# Designing a minibinder against a putative redox protein

The target is a putative redox protein, a regulator of disulfide bond formation, from Lachnospiraceae bacterium JC7.

Target sequence: MESVKDIDVRGLSCPEPVMITTMALKKYKGQALRVIASEAHVSTNVQKLLKKNNIAFELSNESNDYVISFTA

Starting binder sequence: SEEKEFEKIVDKLAKEFRKKLKKKGLLDKYSKKQIRRNAEAFIRFMSGNENGKFSSKELKKLEEALEGEMLELLDEIVEEIAAL

The two are predicted to dock like this:
């Protein structure tokens, strides 16, 4: 059984989180991923990227982090 | 040296990144330092070598990828950045 892969973009400045997520969509196609962001605007931009790419996702919070869960 | 070769690859990718951002009118939004950091992160993410040094064999593979598939992915990345 394959576990979920965490993509931690906390502490990274724009545009790095969007770049990393774009690369993850290619590198881990078909895998369950979680993008972990500490800032609201980063979470929003990742969500925009996923919506643009027609990828369904779930948003949750873990402590003070935004966790965006999806299948690449 | 291998470290020197790696830095040249990062510099080449950073130059391409800046060129593509300029074409989208986005160059002013990011410092040269930010772009170079992103170029290195790109290489480390795609190679799977997040924190280590690159061997000569790995560097040759990176140089080959930089001439094709990495630049294509960089185009996609810049499009996503521009769409924000």
């Amino acid at each position: 059984m394959e576990s979920v892969k965490d993509i931690d973009v906390r502490g990274l400045s724009c545009p790095e989180p969007v770049m990393i997520t774009t690369m993850a969509l290619k590198k881990y196609k078909g895998q369950a991923l979680r993008v972990i962001a500490s800032e609201a605007h980063v979470s929003t931009n990742v969500q925009k990227l996923l919506k643009k790419n027609n990828i369904a996702f779930e948003l949750s919070n873990e402590s003070n982090d935004y966790v965006i869960s999806f299948t690449a | 040296s291998e470290e020197k070769e790696f830095e040249k690859i990062v510099d080449k990718l950073a130059k391409e990144f800046r060129k593509k951002l300029k074409k989208k009118g986005l160059l002013d939004k990011y410092s040269k330092k930010q772009i170079r950091r992103n170029a290195e992160a790109f290489i480390r993410f795609m190679s799977g070598n997040e924190n280590g040094k690159f061997s000569s064999k790995e560097l040759k593979k990176l140089e080959e990828a930089l001439e094709g598939e990495m630049l294509e992915l960089l185009d996609e990345i810049v499009e996503e950045i521009a769409a924000l």

All structures here are computed, and every effect on binding is a prediction rather than a measurement.

## Ile77 to Asp

The starting binder is our template until a mutant improves on it. Its Ile77, in helix 4, rests against the target's Met19, Thr22 and Met23. Is a change to Asp affinity-enhancing, affinity-reducing or neutral?

Result: Predicted to be strongly affinity-reducing. Asp77 loses Met23, and two interface hydrogen bonds disappear elsewhere. Burying a charge beside methionines is probably costly.

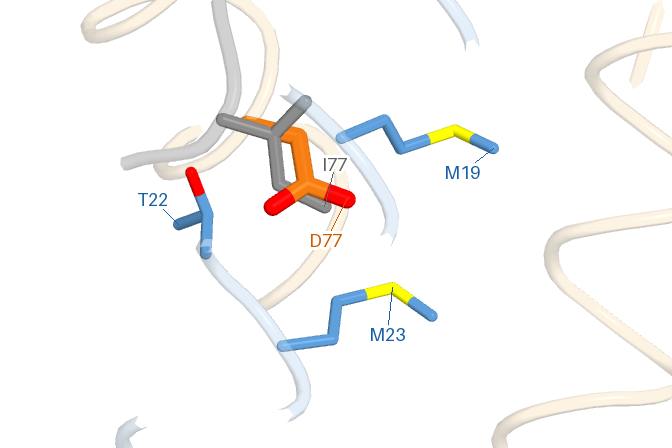
Ile77 to Asp, with the old side chain gray, the new one orange, and target Met19, Thr22 and Met23 blue. Each close-up shows one of several predicted models, with close polar atoms joined by dashes; the text goes by what most predictions agree on, which may be fewer bonds.

## Leu73 to Phe

Binder Leu73, in helix 4, touches target Met23 and Lys26. Does Phe here make a weaker binder?

Result: Yes, weaker in the model. Phe73 keeps both partners, but binder Phe45 loses target Ile20. The larger ring may disturb neighboring packing.

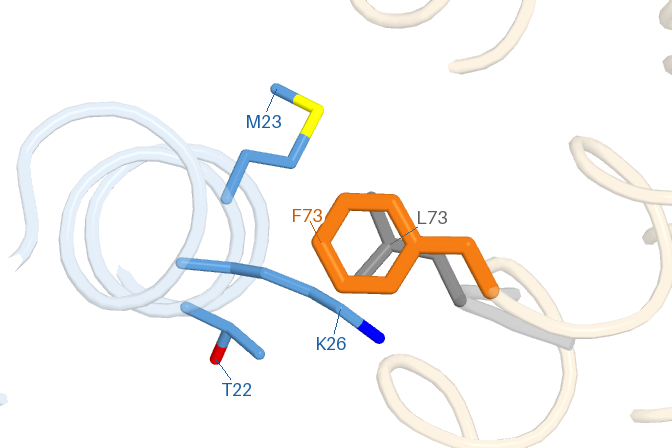
Leu73 to Phe beside target Thr22, Met23 and Lys26.

## Phe45 to Tyr

In binder helix 2, Phe45 nestles among target Ile20, Met23, Ala24, Lys27 and Tyr28, its backbone hydrogen-bonded to Lys27. Is the Tyr mutant worth pursuing?

Result: No, it is predicted to bind worse. The hydrogen bond survives, but packing against Lys27 and Tyr28 goes, suggesting that the added hydroxyl fits poorly.

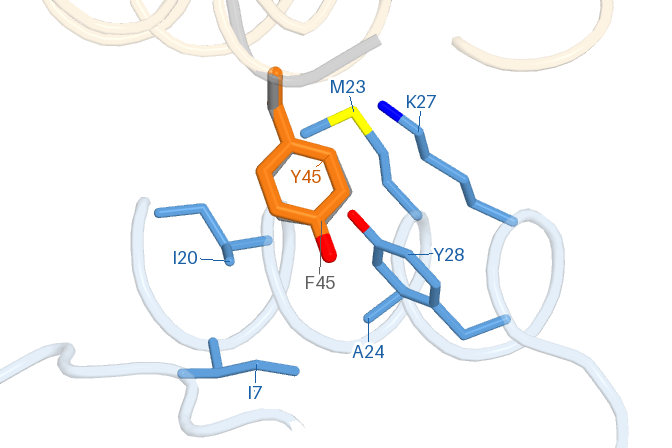
Phe45 to Tyr among target Ile20, Met23, Ala24, Lys27 and Tyr28.

## Arg37 to Ile

Binder Arg37, in helix 2, forms a salt bridge with target Glu16. What is Ile likely to do to binding?

Result: Likely nothing, by the prediction. Ile37 only grazes Glu16, so the bridge seems to contribute little, as is common where water competes for the charges.

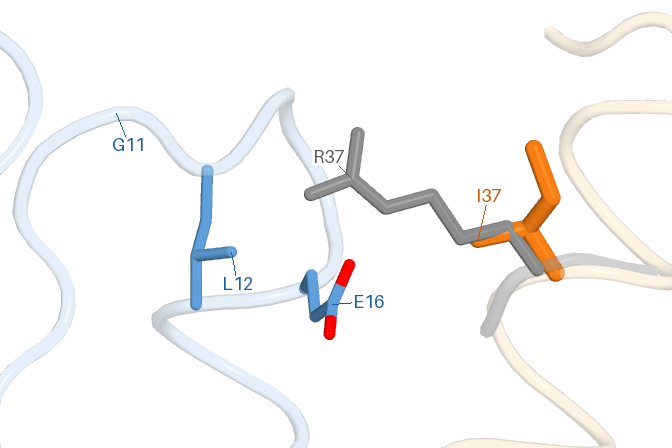
Arg37 to Ile near target Gly11, Leu12 and Glu16.

## Phe45 to Trp

Return to binder Phe45, in its target patch running from Ile20 to Tyr28. Would you class Trp as enhancing, reducing or neutral?

Result: Reducing, for computed affinity. Trp45 keeps Ile20, Met23 and Tyr28 but loses Ala24 and Lys27, hydrogen bond included. The double ring is probably too bulky to sit as Phe does.

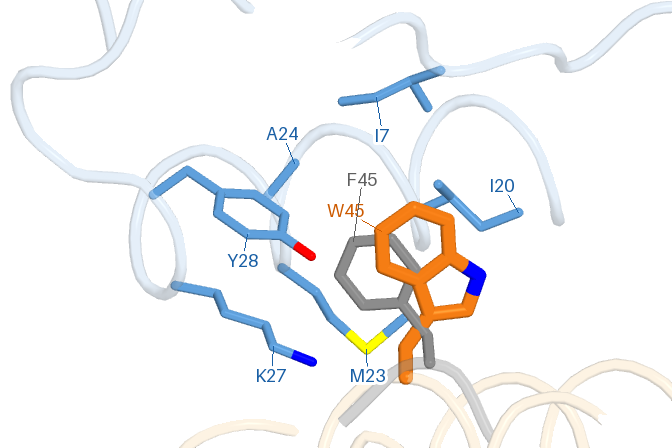
Phe45 to Trp among target Ile20, Met23, Ala24, Lys27 and Tyr28.

## Phe42 to Met

Binder Phe42, in helix 2, lies against target Met19 and Met23. Does a change to Met weaken binding?

Result: No, predicted binding is stronger, and this mutant becomes the template. Met42 keeps both partners, while binder Glu76 and Glu80 gain packing against target Lys26 and Thr22, respectively. A flexible side chain may let the surfaces settle together.

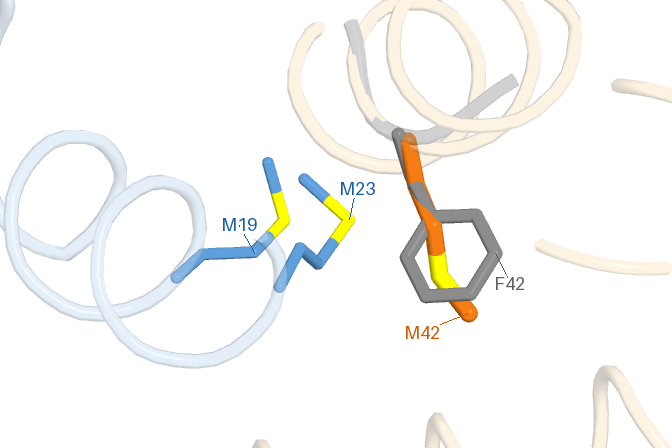
Phe42 to Met against target Met19 and Met23.

## Phe45 to Leu and Glu80 to Asp

Binder Phe45 now touches target Ile20, Met23, Ala24 and Lys27. Glu80, in binder helix 4, meets target Thr22 and Leu49, pairs with Lys52 and hydrogen-bonds to Asn53. Is shortening them to Leu and Asp worth pursuing?

Result: No, modeled binding is worse. Leu45 gives up packing against Ala24 and Lys27. Asp80 keeps the salt bridge but bonds to Thr22 instead of Asn53. Lost reach at either position could be responsible.

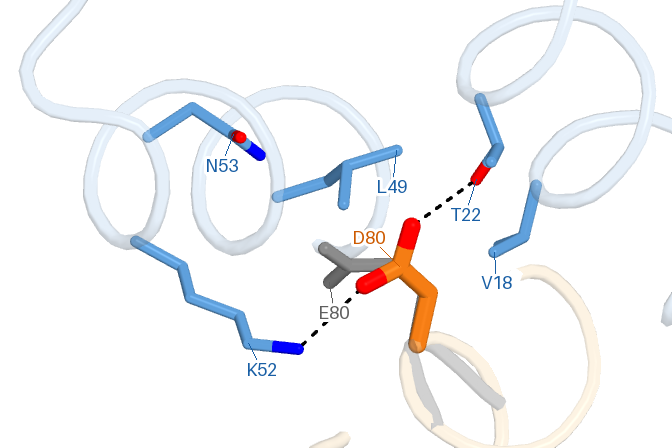
Glu80 to Asp near target Thr22, Leu49, Lys52 and Asn53.

## Phe17 to Leu and Glu80 to Asp

Binder Phe17 touches target Met19 from helix 1, while binder Glu80 reaches target Lys52 and Asn53. What are Leu17 and Asp80 together likely to do?

Result: Greatly diminish predicted binding. Leu17 has no lasting hold on the target, and Asp80 again misses Asn53. Both mutants carrying Asp80 suffer, but neither isolates its effect.

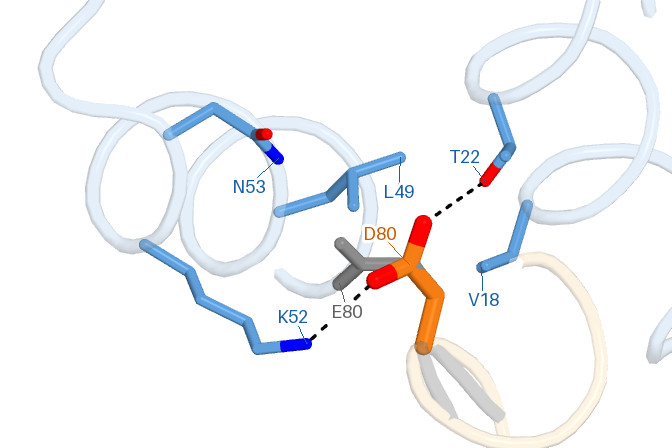
Glu80 to Asp with target Val18, Thr22, Leu49, Lys52 and Asn53.

## Ile77 to Thr

Binder Ile77 still covers target Met19, Thr22 and Met23. How would you classify a change to Thr, which is also branched but smaller and polar?

Result: Strongly affinity-reducing in the model. Thr77 retains only Met19, which binder Phe17 no longer touches. As with Asp, a polar group seems unwelcome on this greasy surface.

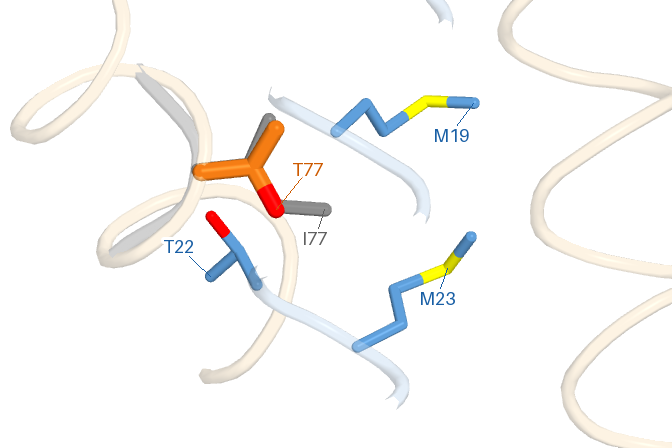
Ile77 to Thr facing target Met19, Thr22 and Met23.

## Glu80 to Thr and Ile81 to Arg

In binder helix 4, Glu80 engages target Thr22, Leu49, Lys52 and Asn53, and Ile81 touches target Pro15. Do Thr80 and Arg81 make a weaker binder?

Result: Yes, far weaker by prediction. Thr80 keeps only Leu49, and Arg81 trades Pro15 for a salt bridge with target Glu16. That bridge apparently cannot repay the losses, though the two changes cannot be judged separately.

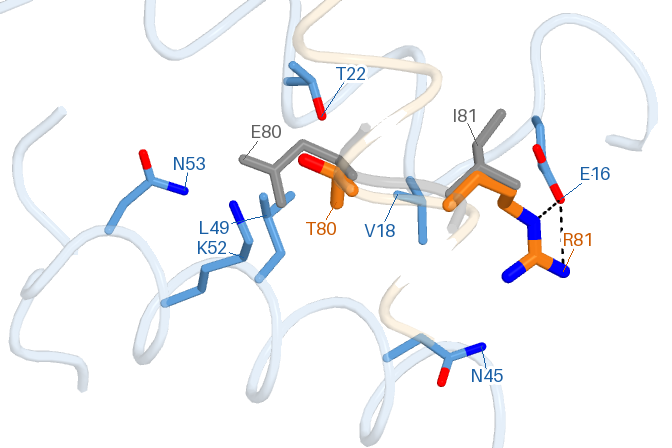
Glu80 to Thr and Ile81 to Arg near target Glu16, Thr22, Leu49, Lys52 and Asn53.

## Asn38 to Leu

Binder Asn38, in helix 2, touches target Glu16 and Met19 and hydrogen-bonds to the Glu16 backbone. Is Leu worth pursuing here?

Result: Yes, it is expected to bind better, and it joins Met42 in the template. Leu38 lies against target Pro15, Glu16 and Met19. Nonpolar packing probably outweighs the lost hydrogen bond.

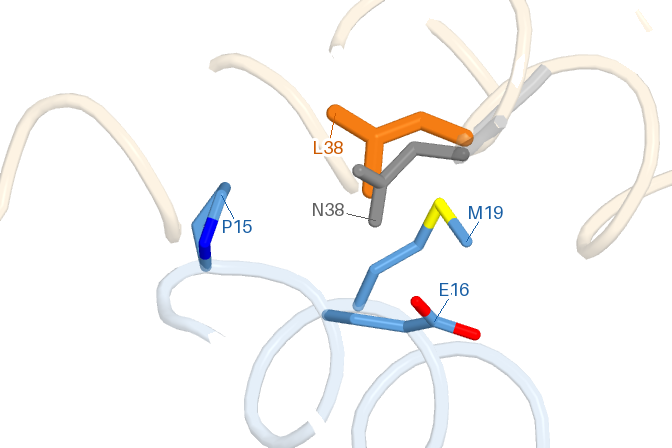
Asn38 to Leu beside target Pro15, Glu16 and Met19.

## Glu76 to Asp

Binder Glu76, in helix 4, makes a salt bridge with target Lys26. What is Asp likely to do?

Result: Likely nothing to modeled binding. The shorter acid still reaches Lys26, which presumably makes the two interchangeable.

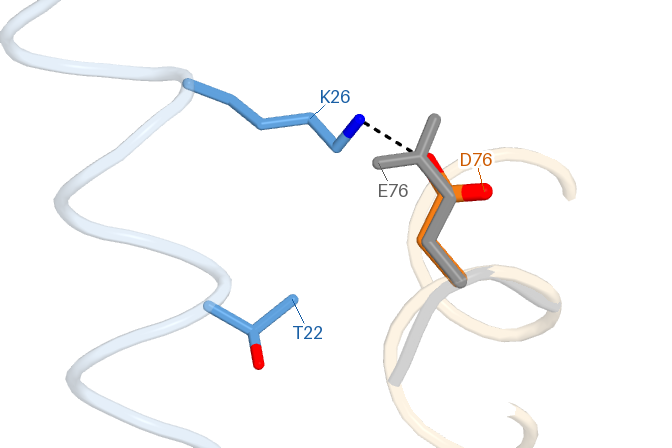
Glu76 to Asp near target Thr22 and Lys26.

## Gln34 to Glu

In the template, Gln34 of helix 2 only brushes target Cys14. Is Glu enhancing, reducing or neutral?

Result: Predicted to be neutral. Glu34 makes no persistent contact, and there was apparently little to lose.

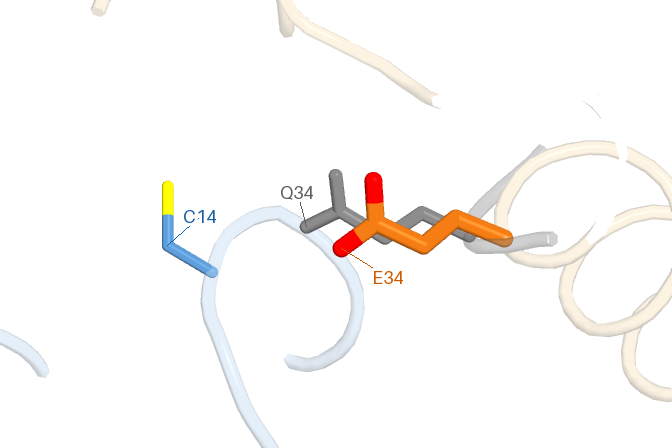
Gln34 to Glu near target Cys14.

## Leu38 to Asp

Binder Leu38 covers target Pro15, Glu16 and Met19. Does Asp weaken binding?

Result: Yes, computed binding is weaker. Asp38 loses Pro15 and puts a negative charge near Glu16, whose salt bridge with binder Arg37 disappears. Repulsion and poorer packing probably both count.

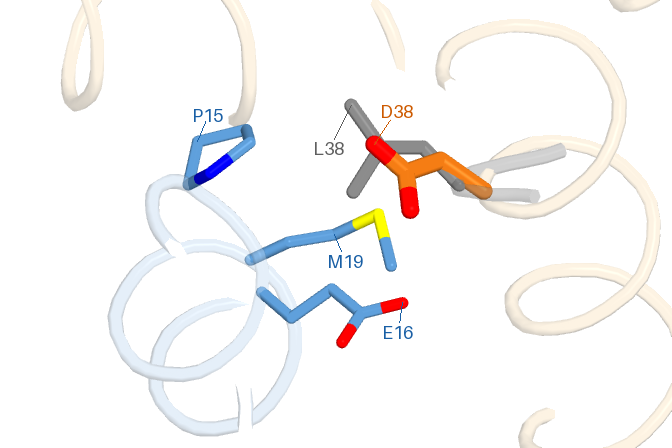
Leu38 to Asp beside target Pro15, Glu16 and Met19.

## Glu72 to Gln

Binder Glu72, in helix 4, has no regular partner on the target. Is the Gln mutant worth pursuing?

Result: Not for binding, which is predicted to stay about the same. Gln72 finds no partner either, so this charge seems unimportant to the interface.

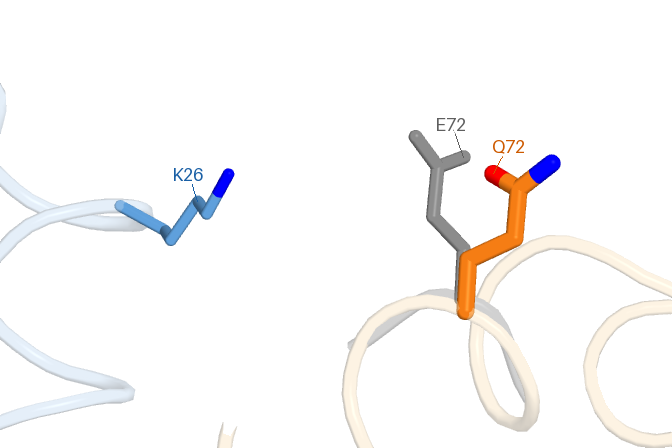
Glu72 to Gln with target Lys26.

## Ile77 to Trp

Consider binder Ile77 again, against target Met19, Thr22 and Met23. What is Trp likely to do?

Result: Sharply diminish predicted binding. Trp77 keeps those partners, but binder Phe17 and Met42 both lose Met19, and binder Glu80 loses its bond to target Asn53. The big ring appears to crowd out its neighbors.

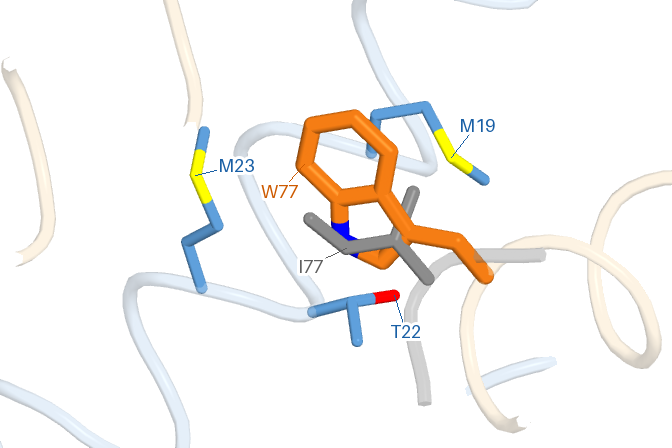
Ile77 to Trp facing target Met19, Thr22 and Met23.

## Glu80 to Lys

Binder Glu80 pairs with target Lys52 and also contacts Thr22, Leu49 and Asn53. How would you classify a change to Lys?

Result: Affinity-reducing, by prediction. Lys80 keeps the other partners but loses Lys52, which suggests that this charge pair matters.

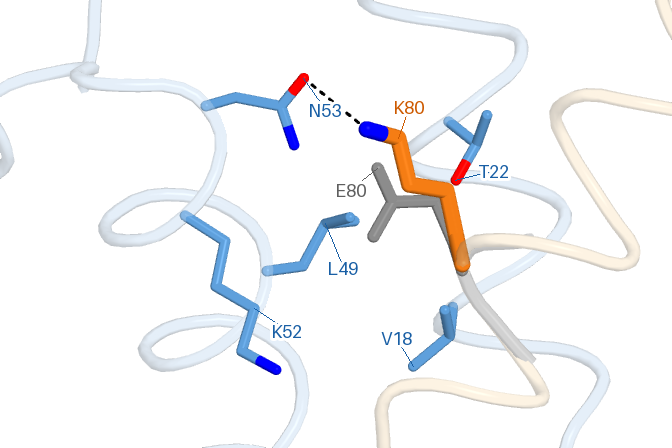
Glu80 to Lys near target Thr22, Leu49, Lys52 and Asn53.

## Glu76 to Trp and Ile77 to Val

Binder Glu76 pairs with target Lys26, and binder Ile77 touches target Met19, Thr22 and Met23. Do Trp76 and Val77 make a weaker binder?

Result: No, a stronger one in the model, and both enter the template. Trp76 gives up the salt bridge to lie on target Thr22 and Leu25, while Val77 keeps Met19 and Thr22. New nonpolar contact may explain the gain, but neither change is tested alone.

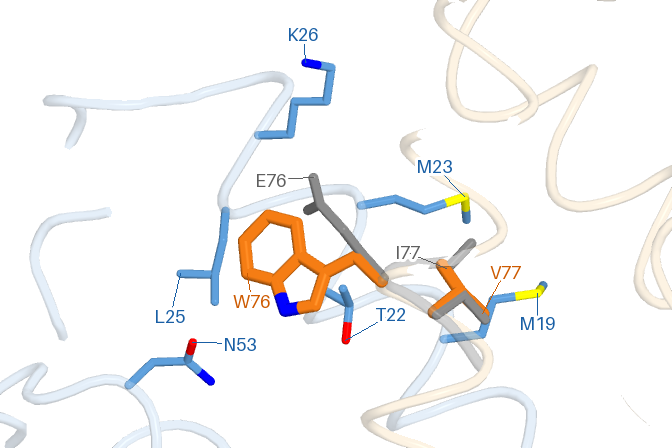
Glu76 to Trp and Ile77 to Val against target Met19, Thr22, Met23, Leu25 and Lys26.

## Met70 to Tyr

Binder Met70, in helix 4, makes no sustained target contact. Is Tyr worth pursuing?

Result: Not for binding, as the prediction is essentially unchanged. Tyr70 also stays clear of the target, so the template keeps Met70.

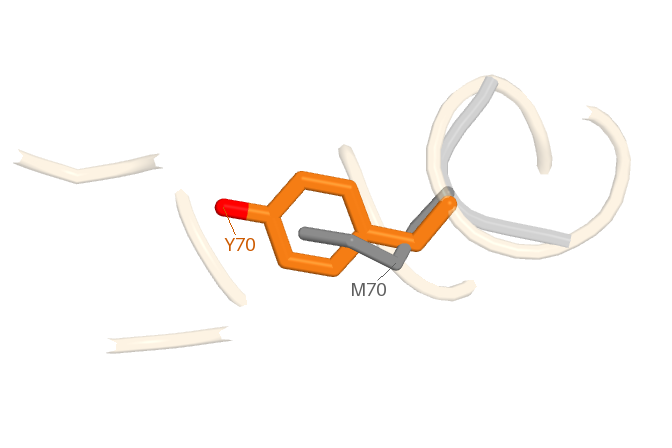
Met70 to Tyr, with no target residue close enough to draw.

## What this target wants from a binder

The best design carries Asn38 to Leu, Phe42 to Met, Glu76 to Trp and Ile77 to Val. It is predicted to bind far better than the starting binder, and its interface is modeled with confidence.

Final binder sequence: SEEKEFEKIVDKLAKEFRKKLKKKGLLDKYSKKQIRRLAEAMIRFMSGNENGKFSSKELKKLEEALEGEMLELLDWVVEEIAAL

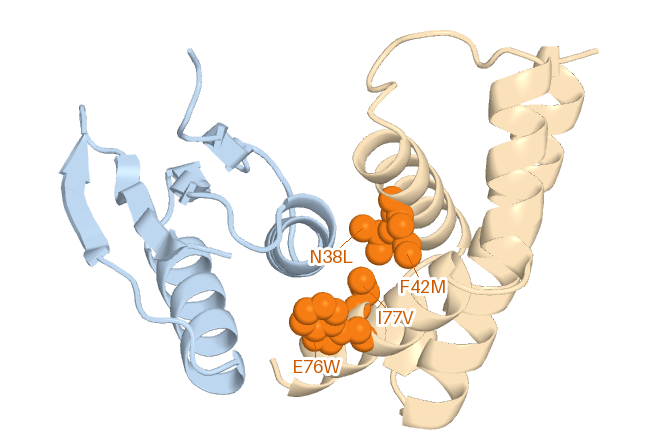
The final complex, with the target pale blue, the binder pale orange and the changed side chains as orange spheres.

The predictions favor well-fitted nonpolar side chains from binder helices 2 and 4 around target Met19 and Met23. On the binder, that means Leu at 38, flexible Met at 42, Phe at 45, Leu at 73 and a compact hydrophobic residue at 77. Val serves there alongside Trp76, which extends the contact to target Leu25. Binder Phe17 and Ile81 are reasonable to keep, though each is changed only in a double mutant.

Among the charges, the predictions favor binder Glu80, which reaches both Lys52 and Asn53 on the target. The salt bridge from binder Arg37 looks dispensable, and the changes tried at binder positions 34, 70 and 72 offer no predicted gain. The models advise against polar residues or Trp at 77, larger rings at 45, Phe at 73, an acid at 38 facing target Glu16, and a positive charge at 80 facing target Lys52.